Designing a nanobody against a Streptomyces CGNR zinc finger protein

The target is the zinc finger CGNR domain-containing protein from Streptomyces.

Target sequence: MSKTAVISEAEELMAFLNTWLIPNDTRQPTETLPDLATDRDRWDKTFARVPAPVTPAEREELLGLRDELRADVEERGWGRLDTWLQRSPLRARVQEGHLVHRGADTPTGEVLKLAVELVAQGRWTRVRACPDCRWVFYDQSRNNSRVWCSMYAGETGRACGSIAKVKEMRSRSAG

Starting nanobody, numbered sequentially along the chain: QVQLQESGGGLVQPGGSLRLSCAASGTISVISNLGWYRQAPGKERELVASIFPFDVTHYAESVEGRFTISRDNVKNTLYLQMNSLKPEDTAMYYCRDLRDGSWGQGTQVTVSS

In silico complex, binder last:
């Protein structure tokens, strides 16, 4: 296998969170994690740090973790992440002058580590979900101010932000 | 911004096959949202196939069963395998990054005896 460019921690977390998605052209919520979790080749092409789950219990745990972290991201909070960390704590270590976190050598442990690394860097709130299609993206804007993804939908090609702004304007006019 | 360049079009007889490629300047990954569109002379541009994260795919009814969308994340390339081609598949074919709305320049497919 040729070497693939290393996905960033933020990109890997977002890939995990986007295993549930709403494709704009169908508007059908789509669950991909169970099938992905049983396909080692596709898993390894997706995740650099998170090992493939081996047991049904590990797969079920990942599904629950994905859903709860998505809820936190959508609410712009961290309460569910903290609850998971209380049950599966990470240990802080210092290696070569840098803070590193170590947790269980499990798929869940690695996902929690990805999330905590973003929190430690002050970047958790940059991981956001689009209010229209709920796609999880990284807000690279200067002031952490991007609200919608720019995903284009259907034959018209309208972006999610354009759709949401029109709906918001109509709601205000009706009110 | 992603820059897209299609290739692989050409003249083919009915029943033949072609494979279109779309090279991207940016990264194509398992989380990319990409699509193929086409525009026949005198008609509006239409969606042919789309690929969403983790190989969730959708096809226009007119091409389902005959066309296959796929991607190679190492080569940053989107593909459209077109089998059992018909004269009504004659069109300029475009790839599109559905996240930022970028279009390629197009590649012509002509199905004629």
């Amino acid at each position: 296998m040729s070497k693939t460019a290393v996905i960033s921690e933020a990109e890997e977390l977002m890939a995990f969170l986007n295993t549930w998605l709403i494709p704009n052209d169908t508007r059908q919520p789509t669950e991909t994690l169970p099938d992905l979790a049983t396909d080692r080749d596709r898993w390894d092409k997706t995740f650099a740090r998170v090992p493939a789950p081996v047991t049904p219990a590990e797969r079920e745990e990942l599904l629950g973790l994905r859903d709860e972290l998505r809820a936190d991201v959508e609410e712009r909070g961290w309460g569910r992440l903290d609850t998971w960390l209380q049950r599966s704590p990470l240990r802080a270590r210092v290696q070569e002058g840098h803070l590193v976190h170590r947790g269980a050598d499990t798929p869940t442990g690695e996902v929690l580590k990805l999330a905590v690394e973003l929190v430690a860097q002050g970047r958790w709130t940059r991981v956001r979900a689009c209010p229209d299609c709920r796609w999880v993206f990284y807000d690279q804007s200067r002031n952490n101010s991007r609200v919608w993804c720019s995903m284009y939908a259907g034959e018209t090609g309208r972006a999610c932000g354009s759709i949401a702004k029109v709906k918001e304007m109509r709601s205000r006019s009706a009110g | 911004q992603v820059q897209l360049q299609e290739s692989g079009g050409g003249l083919v007889q009915p029943g033949g096959s072609l494979r279109l490629s779309c090279a991207a300047s940016g990264t194509i990954s398992v989380i990319s949202n990409l699509g193929w569109y086409r525009q026949a002379p005198g008609k509006e541009r239409e969606l042919v196939a789309s690929i969403f994260p983790f190989d969730v795919t959708h096809y226009a009814e007119s091409v389902e069963g005959r066309f296959t969308i796929s991607r190679d994340n190492v080569k940053n390339t989107l593909y459209l395998q077109m089998n059992s081609l018909k004269p009504e598949d004659t069109a300029m074919y475009y790839c599109r990054d559905l996240r930022d709305g970028s279009w390629g320049q197009g590649t012509q497919v002509t199905v004629s005896s």

Every structure and binding outcome here comes from computation rather than experiment.

1. What does p.Ile31His do to the nanobody's binding? Result: It impairs predicted binding, and the starting design remains the baseline. Binder Ile31, in CDR1, rests against Ala15 in a target helix. With histidine, the complex cannot be modelled reliably, so there are no new contacts to compare. A polar ring probably suits this small hydrophobic contact less well than an aliphatic side chain does.

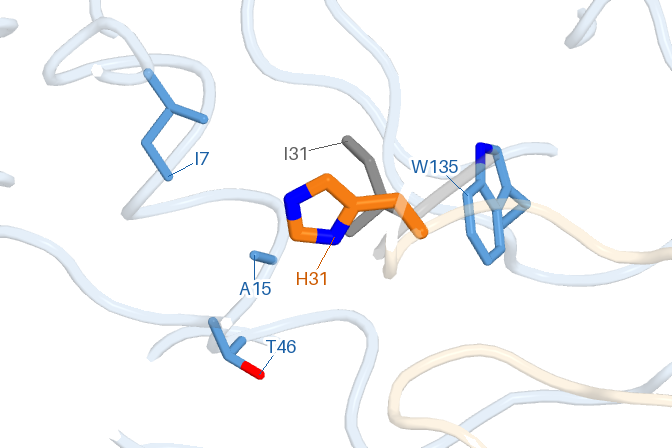
The p.Ile31His edit, with the old side chain in gray, the new one in orange and target Ile7, Ala15, Thr46 and Trp135 in blue. Here and below, any dashes link polar atoms that lie close in one sampled model; only those that persist from model to model count as bonds in the text.

2. Briefly, how does p.Gly101Ala affect binding? Result: It has essentially no predicted effect, and the baseline stands. Binder Gly101, in CDR3, only grazes target Tyr152, and alanine makes no consistent contact. The binder shifts, and its Val56 loses contact with target Thr30, but the added methyl group seems to bring little net gain or cost.

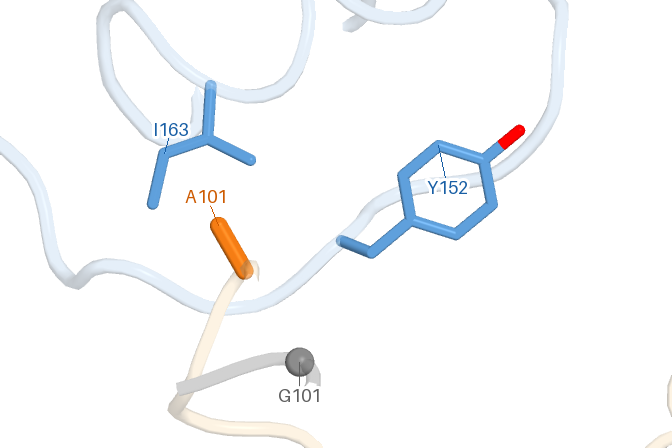
The p.Gly101Ala edit, shown with target Tyr152 and Ile163.

3. True or false: p.Arg99Glu would boost the binder's affinity for the target? Result: True, predicted affinity goes up, and the edit joins the baseline. Both residues at this CDR3 position form a backbone hydrogen bond with target Ser150, but arginine lies against target Trp135, whereas glutamate lies against target Met151. That exchange alone does not explain the gain. The charge reversal suggests that this part of the target prefers an acidic partner.

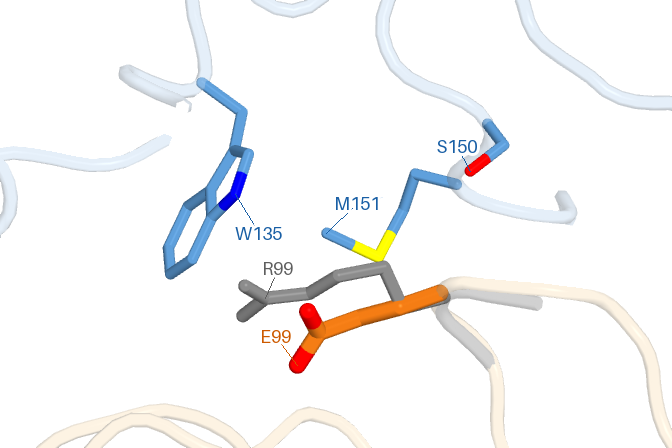
The p.Arg99Glu edit, shown with target Trp135, Ser150 and Met151.

4. Would you keep the p.Leu98Lys variant or drop it? Result: Keep it; predicted binding improves, making it the new baseline. Binder Leu98, in CDR3, forms a backbone-to-backbone hydrogen bond with target Tyr152. Lysine preserves that bond and adds a salt bridge to Asp25 in a target loop. The likely advantage is that one residue now holds two separate parts of the target, one through its backbone and the other through its charged tip.

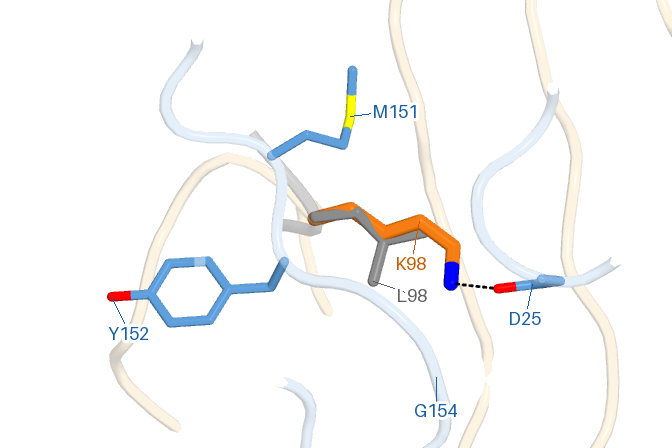
The p.Leu98Lys edit, shown with target Asp25, Met151, Tyr152 and Gly154.

5. What does p.Asp100Phe do to binding? Result: It enhances modelled binding and is carried forward with p.Arg99Glu and p.Leu98Lys. This CDR3 position has little direct contact: aspartate brushes target Tyr152, and phenylalanine brushes target Arg146. Elsewhere, binder Ile31, Asn33 and Tyr37 gain packing against target Met14, Trp135 and Tyr152, respectively. The benefit may therefore be indirect, arising from how the binder settles against the target.

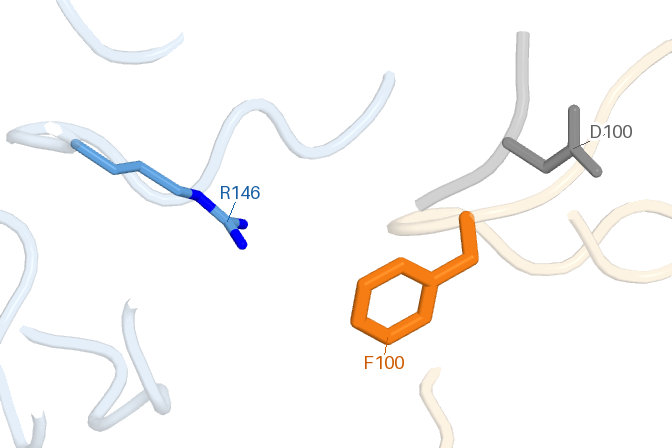
The p.Asp100Phe edit, shown with target Arg146.

6. In brief, what does p.Val30Leu/p.Phe54Leu/p.Arg96Ile mean for binding? Result: It greatly impairs predicted binding, and none of the edits is kept. In the baseline, CDR1 Val30 touches target Thr46, and CDR3 Arg96 touches target Tyr152. CDR2 Phe54 nestles among target Ala15, Asn18, Thr19, Thr32 and Leu36, with a backbone hydrogen bond to target Arg42. The variant yields no dependable bound structure. Losing such a well-surrounded aromatic ring is a plausible cause, but this round cannot separate the three edits.

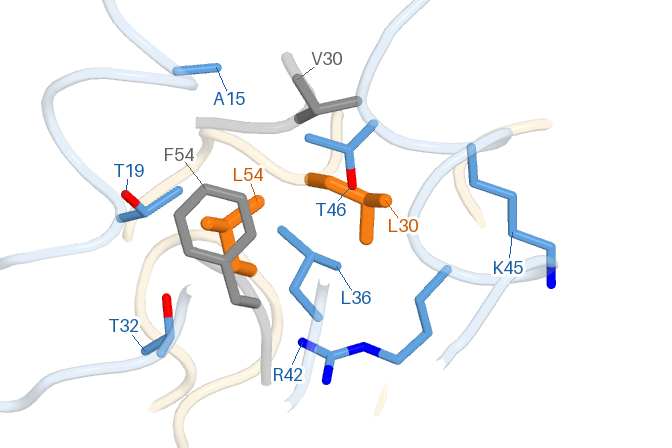
The p.Phe54Leu and p.Val30Leu edits, shown with target Ala15, Thr19, Thr32, Leu36, Arg42, Lys45 and Thr46.

7. True or false: p.Asn33Val would raise affinity? Result: False; computed affinity goes down, so the baseline is unchanged. Asparagine and valine at this CDR1 position both sit against target Trp135 and Met151, but nearby binder Ile31 loses its contact with Trp135. Valine branches close to the backbone and may disturb the neighboring packing, even though its own partners stay the same.

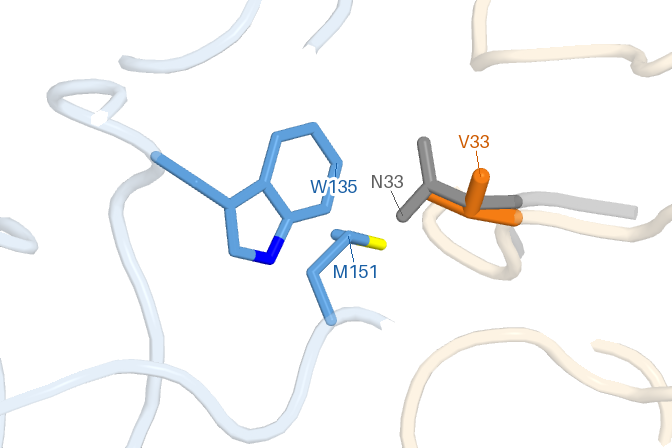
The p.Asn33Val edit, shown with target Trp135 and Met151.

8. Would you keep p.Arg96Thr or drop it? Result: Drop it; predicted binding suffers. Binder Arg96, in CDR3, lies against target Tyr152, whereas threonine finds no lasting partner. Binder Ile31 also loses contact with target Met14. Arginine offers a long packing surface as well as a charge, and threonine is probably too short to reach the tyrosine.

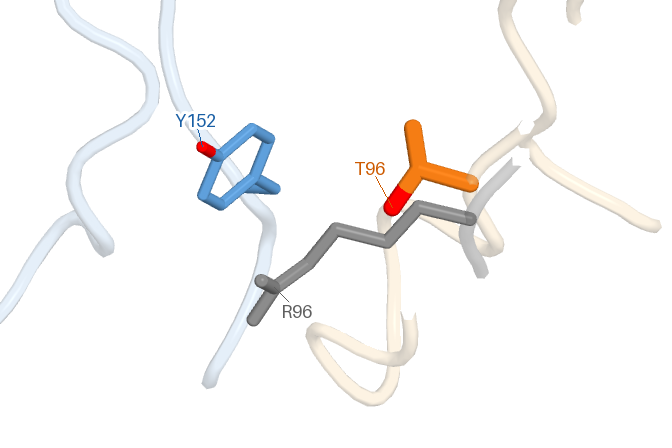
The p.Arg96Thr edit, shown with target Tyr152.

9. What happens to binding with p.Ser29Tyr? Result: Modelled binding weakens, and serine stays. Binder Ser29, in CDR1, hydrogen-bonds to Glu11 in a target helix, while tyrosine makes no stable contact. Binder Ile31 also loses its packing against target Met14 and Trp135, although binder Glu99 gains a backbone hydrogen bond to target Ser150. Tyrosine still has a hydroxyl group, but its bulky ring probably carries that group too far out to replace serine's.

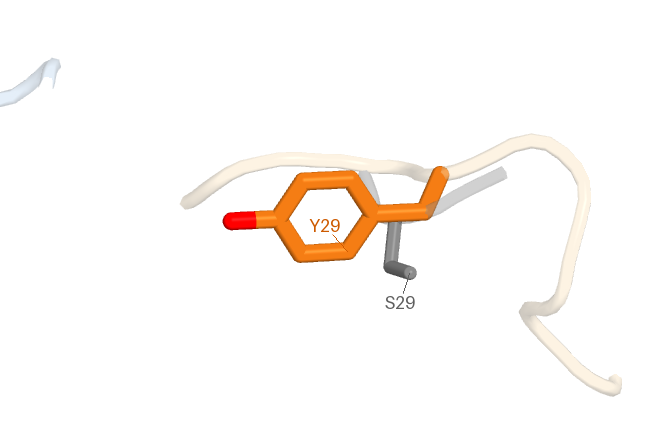
The p.Ser29Tyr edit, with the old binder laid onto the new pose and no target residue close enough to draw.

10. Briefly, how does p.Phe52Val affect binding? Result: It severely impairs predicted binding, and the baseline stands. Binder Phe52, in CDR2, spreads across Leu21, Pro23 and Asp25 in a target loop. With valine, the binder has no trustworthy placement on the target. Hydrophobicity alone appears insufficient here, as a small branched side chain cannot cover the same surface as a broad ring.

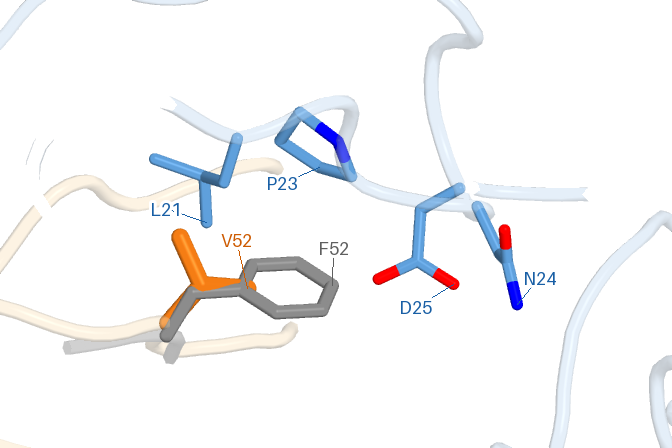
The p.Phe52Val edit, shown with target Leu21, Pro23, Asn24 and Asp25.

11. True or false: p.Lys98Met would boost affinity? Result: False; predicted affinity falls sharply, and lysine stays. Methionine preserves the backbone hydrogen bond from CDR3 to target Tyr152 and rests against target Tyr152 and Ala153, but it cannot form the salt bridge to target Asp25. Binder Ile31 and Phe52 also lose contact with target Met14 and Leu21, respectively. Since methionine is similarly long and flexible, the missing charge is the likely problem.

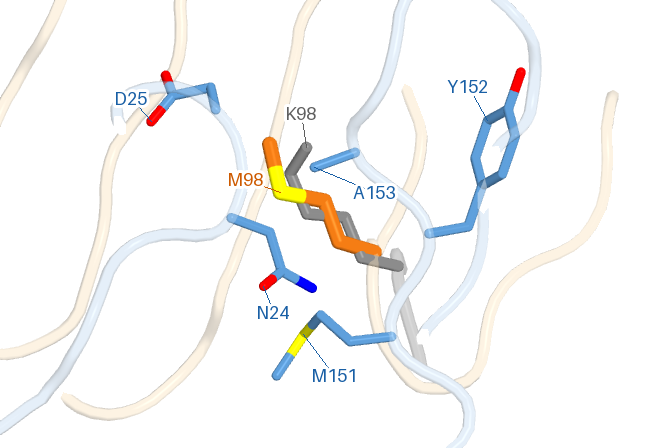
The p.Lys98Met edit, shown with target Asn24, Asp25, Met151, Tyr152 and Ala153.

12. Should the p.Lys98Pro variant be kept or dropped? Result: Drop it; computed binding suffers badly. Binder Lys98 links target Asp25 and Tyr152, whereas the proline variant gives no reliable complex to inspect. Proline removes the positive charge and restricts the backbone, so it may distort CDR3 as well as forfeit the salt bridge.

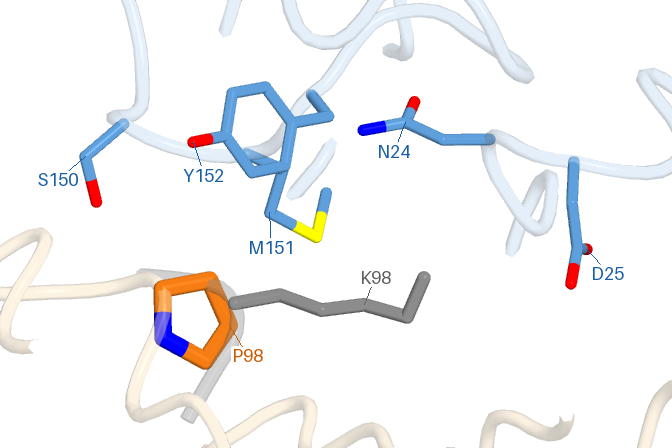
The p.Lys98Pro edit, shown with target Asn24, Asp25, Ser150, Met151 and Tyr152.

13. What does p.Ile31Thr do to binding? Result: It impairs predicted binding and is not kept. In the current baseline, CDR1 Ile31 touches target Glu11, Met14, Ala15 and Trp135, but threonine retains only Ala15. Binder Phe52 loses contact with target Leu21, and binder Asp55 loses its salt bridge to target Arg42, while binder Glu99 gains a backbone hydrogen bond to target Ser150. Together with the histidine round, this suggests that position 31 needs a substantial nonpolar side chain.

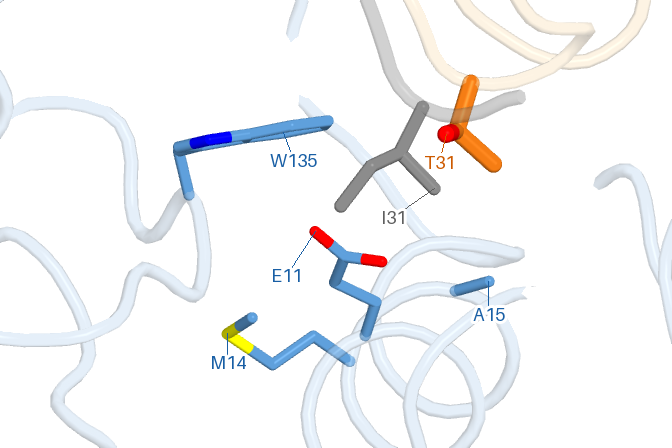
The p.Ile31Thr edit, shown with target Glu11, Met14, Ala15 and Trp135.

14. In short, what does p.Phe52Glu mean for binding? Result: Predicted binding is far weaker, so the baseline holds. The CDR2 ring that covered target Leu21, Pro23 and Asp25 is gone, and the bound arrangement becomes uncertain. As with valine, the loss of aromatic surface probably matters, and glutamate may also be repelled by target Asp25.

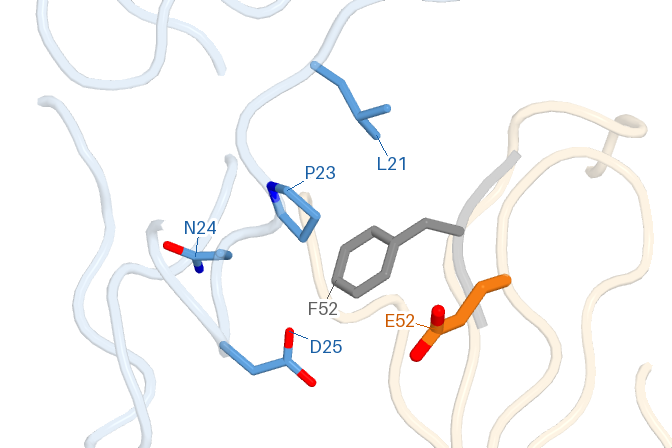
The p.Phe52Glu edit, shown with target Leu21, Pro23, Asn24 and Asp25.

15. True or false: p.Glu99Ile would increase affinity? Result: False; modelled affinity drops steeply, and glutamate stays. In this baseline, CDR3 Glu99 hydrogen-bonds to target Trp135, forms a salt bridge with target Arg146 and rests against target Met151. Isoleucine only skims target Ser150, Met151 and Ala153. The binder shifts, separating its Ile31 from target Met14 and Ala15, and its Asn33 from target Trp135. Glutamate's advantage over both arginine and isoleucine suggests that its carboxylate anchors this region.

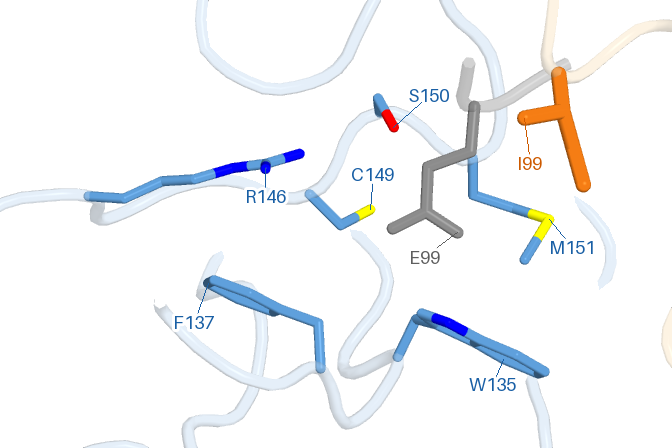
The p.Glu99Ile edit, shown with target Trp135, Phe137, Arg146, Cys149, Ser150 and Met151.

16. Would you keep p.Lys98Leu or drop it? Result: Drop it; predicted binding suffers greatly. Restoring the original CDR3 leucine preserves the backbone hydrogen bond with target Tyr152 but removes the salt bridge to target Asp25. Binder Ile31 loses contact with target Met14 and Trp135, as does binder Tyr37 with target Tyr152. Leucine, methionine and proline all lack lysine's positive charge, which is the simplest explanation for their shared outcome.

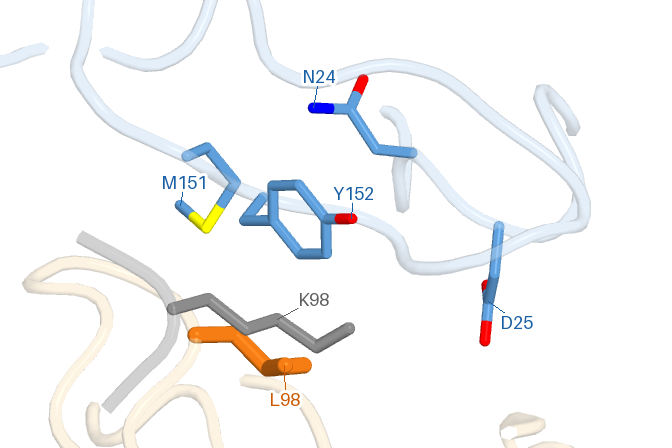
The p.Lys98Leu edit, shown with target Asn24, Asp25, Met151 and Tyr152.

17. What does p.Asn33Val/p.Phe52Trp/p.Thr57Ile do to binding? Result: It enhances predicted binding, and all three edits enter the baseline. In CDR2, Trp52 keeps phenylalanine's contacts with target Leu21, Pro23 and Asp25, extends to target Asn24, Trp135 and Met151, and adds a hydrogen bond to Asp25. CDR1 position 33 still touches target Trp135 and Met151, while CDR2 position 57 has no consistent contact before or after. Binder Lys98 gains another hydrogen bond to the backbone of target Tyr152, but binder Ile31 loses target Trp135, and framework Glu44 approaches the similarly charged target Glu155. Tryptophan's larger ring and hydrogen-bond donor plausibly help, especially as p.Asn33Val alone is unfavorable, but no single edit can be credited.

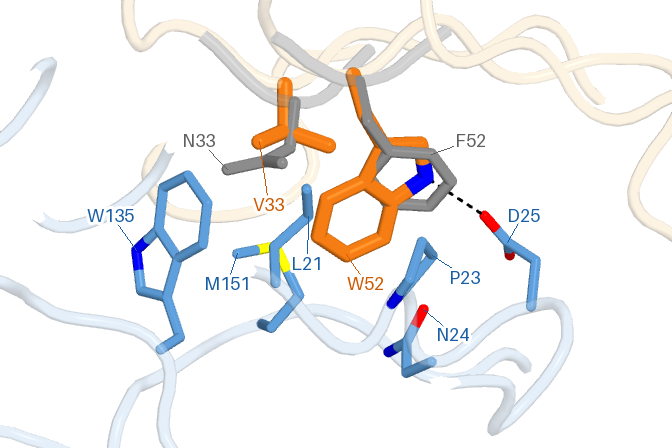
The p.Phe52Trp and p.Asn33Val edits, shown with target Leu21, Pro23, Asn24, Asp25, Trp135 and Met151.

The best design overall carries p.Asn33Val/p.Phe52Trp/p.Thr57Ile/p.Leu98Lys/p.Arg99Glu/p.Asp100Phe. It is predicted to bind far better than the starting nanobody, and its interface is modelled with confidence.

Final sequence: QVQLQESGGGLVQPGGSLRLSCAASGTISVISVLGWYRQAPGKERELVASIWPFDVIHYAESVEGRFTISRDNVKNTLYLQMNSLKPEDTAMYYCRDKEFGSWGQGTQVTVSS

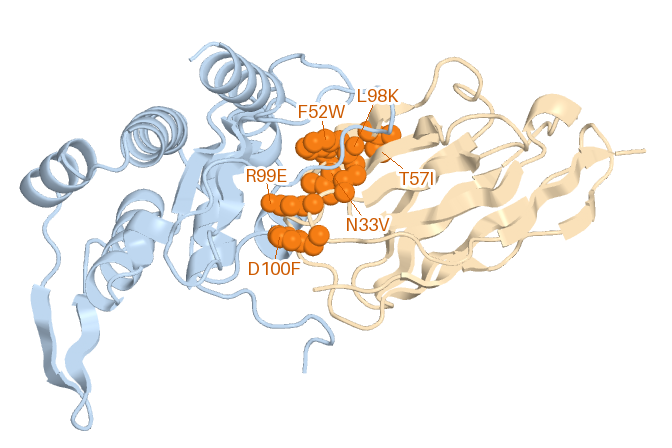
The whole final complex, with the target in pale blue, the binder in pale orange and the side chains that differ from the start as orange spheres.

For this target, the predictions favor adjacent opposite charges in CDR3: Lys98 to pair with target Asp25, and Glu99 to engage target Arg146 and Trp135. They also favor a long side chain such as Arg96 against target Tyr152, and phenylalanine over aspartate at binder position 100, apparently for an indirect reason.

In CDR2, the predictions favor a large aromatic residue at position 52, covering the target loop from Leu21 to Asp25. Binder Phe54 packs extensively around target Thr19 and Leu36, although its contribution is never tested alone, and binder Asp55 pairs with target Arg42. In CDR1, the preferred residues are nonpolar Ile31, against target Met14 and Ala15, and a small serine rather than tyrosine at position 29.

The edits to avoid most, according to the predictions, are those that neutralize binder position 98 or 99, or put a small or acidic side chain at 52. Polar replacements at 31 and a short side chain at 96 are also disfavored, as is valine at 33 without its accompanying edits.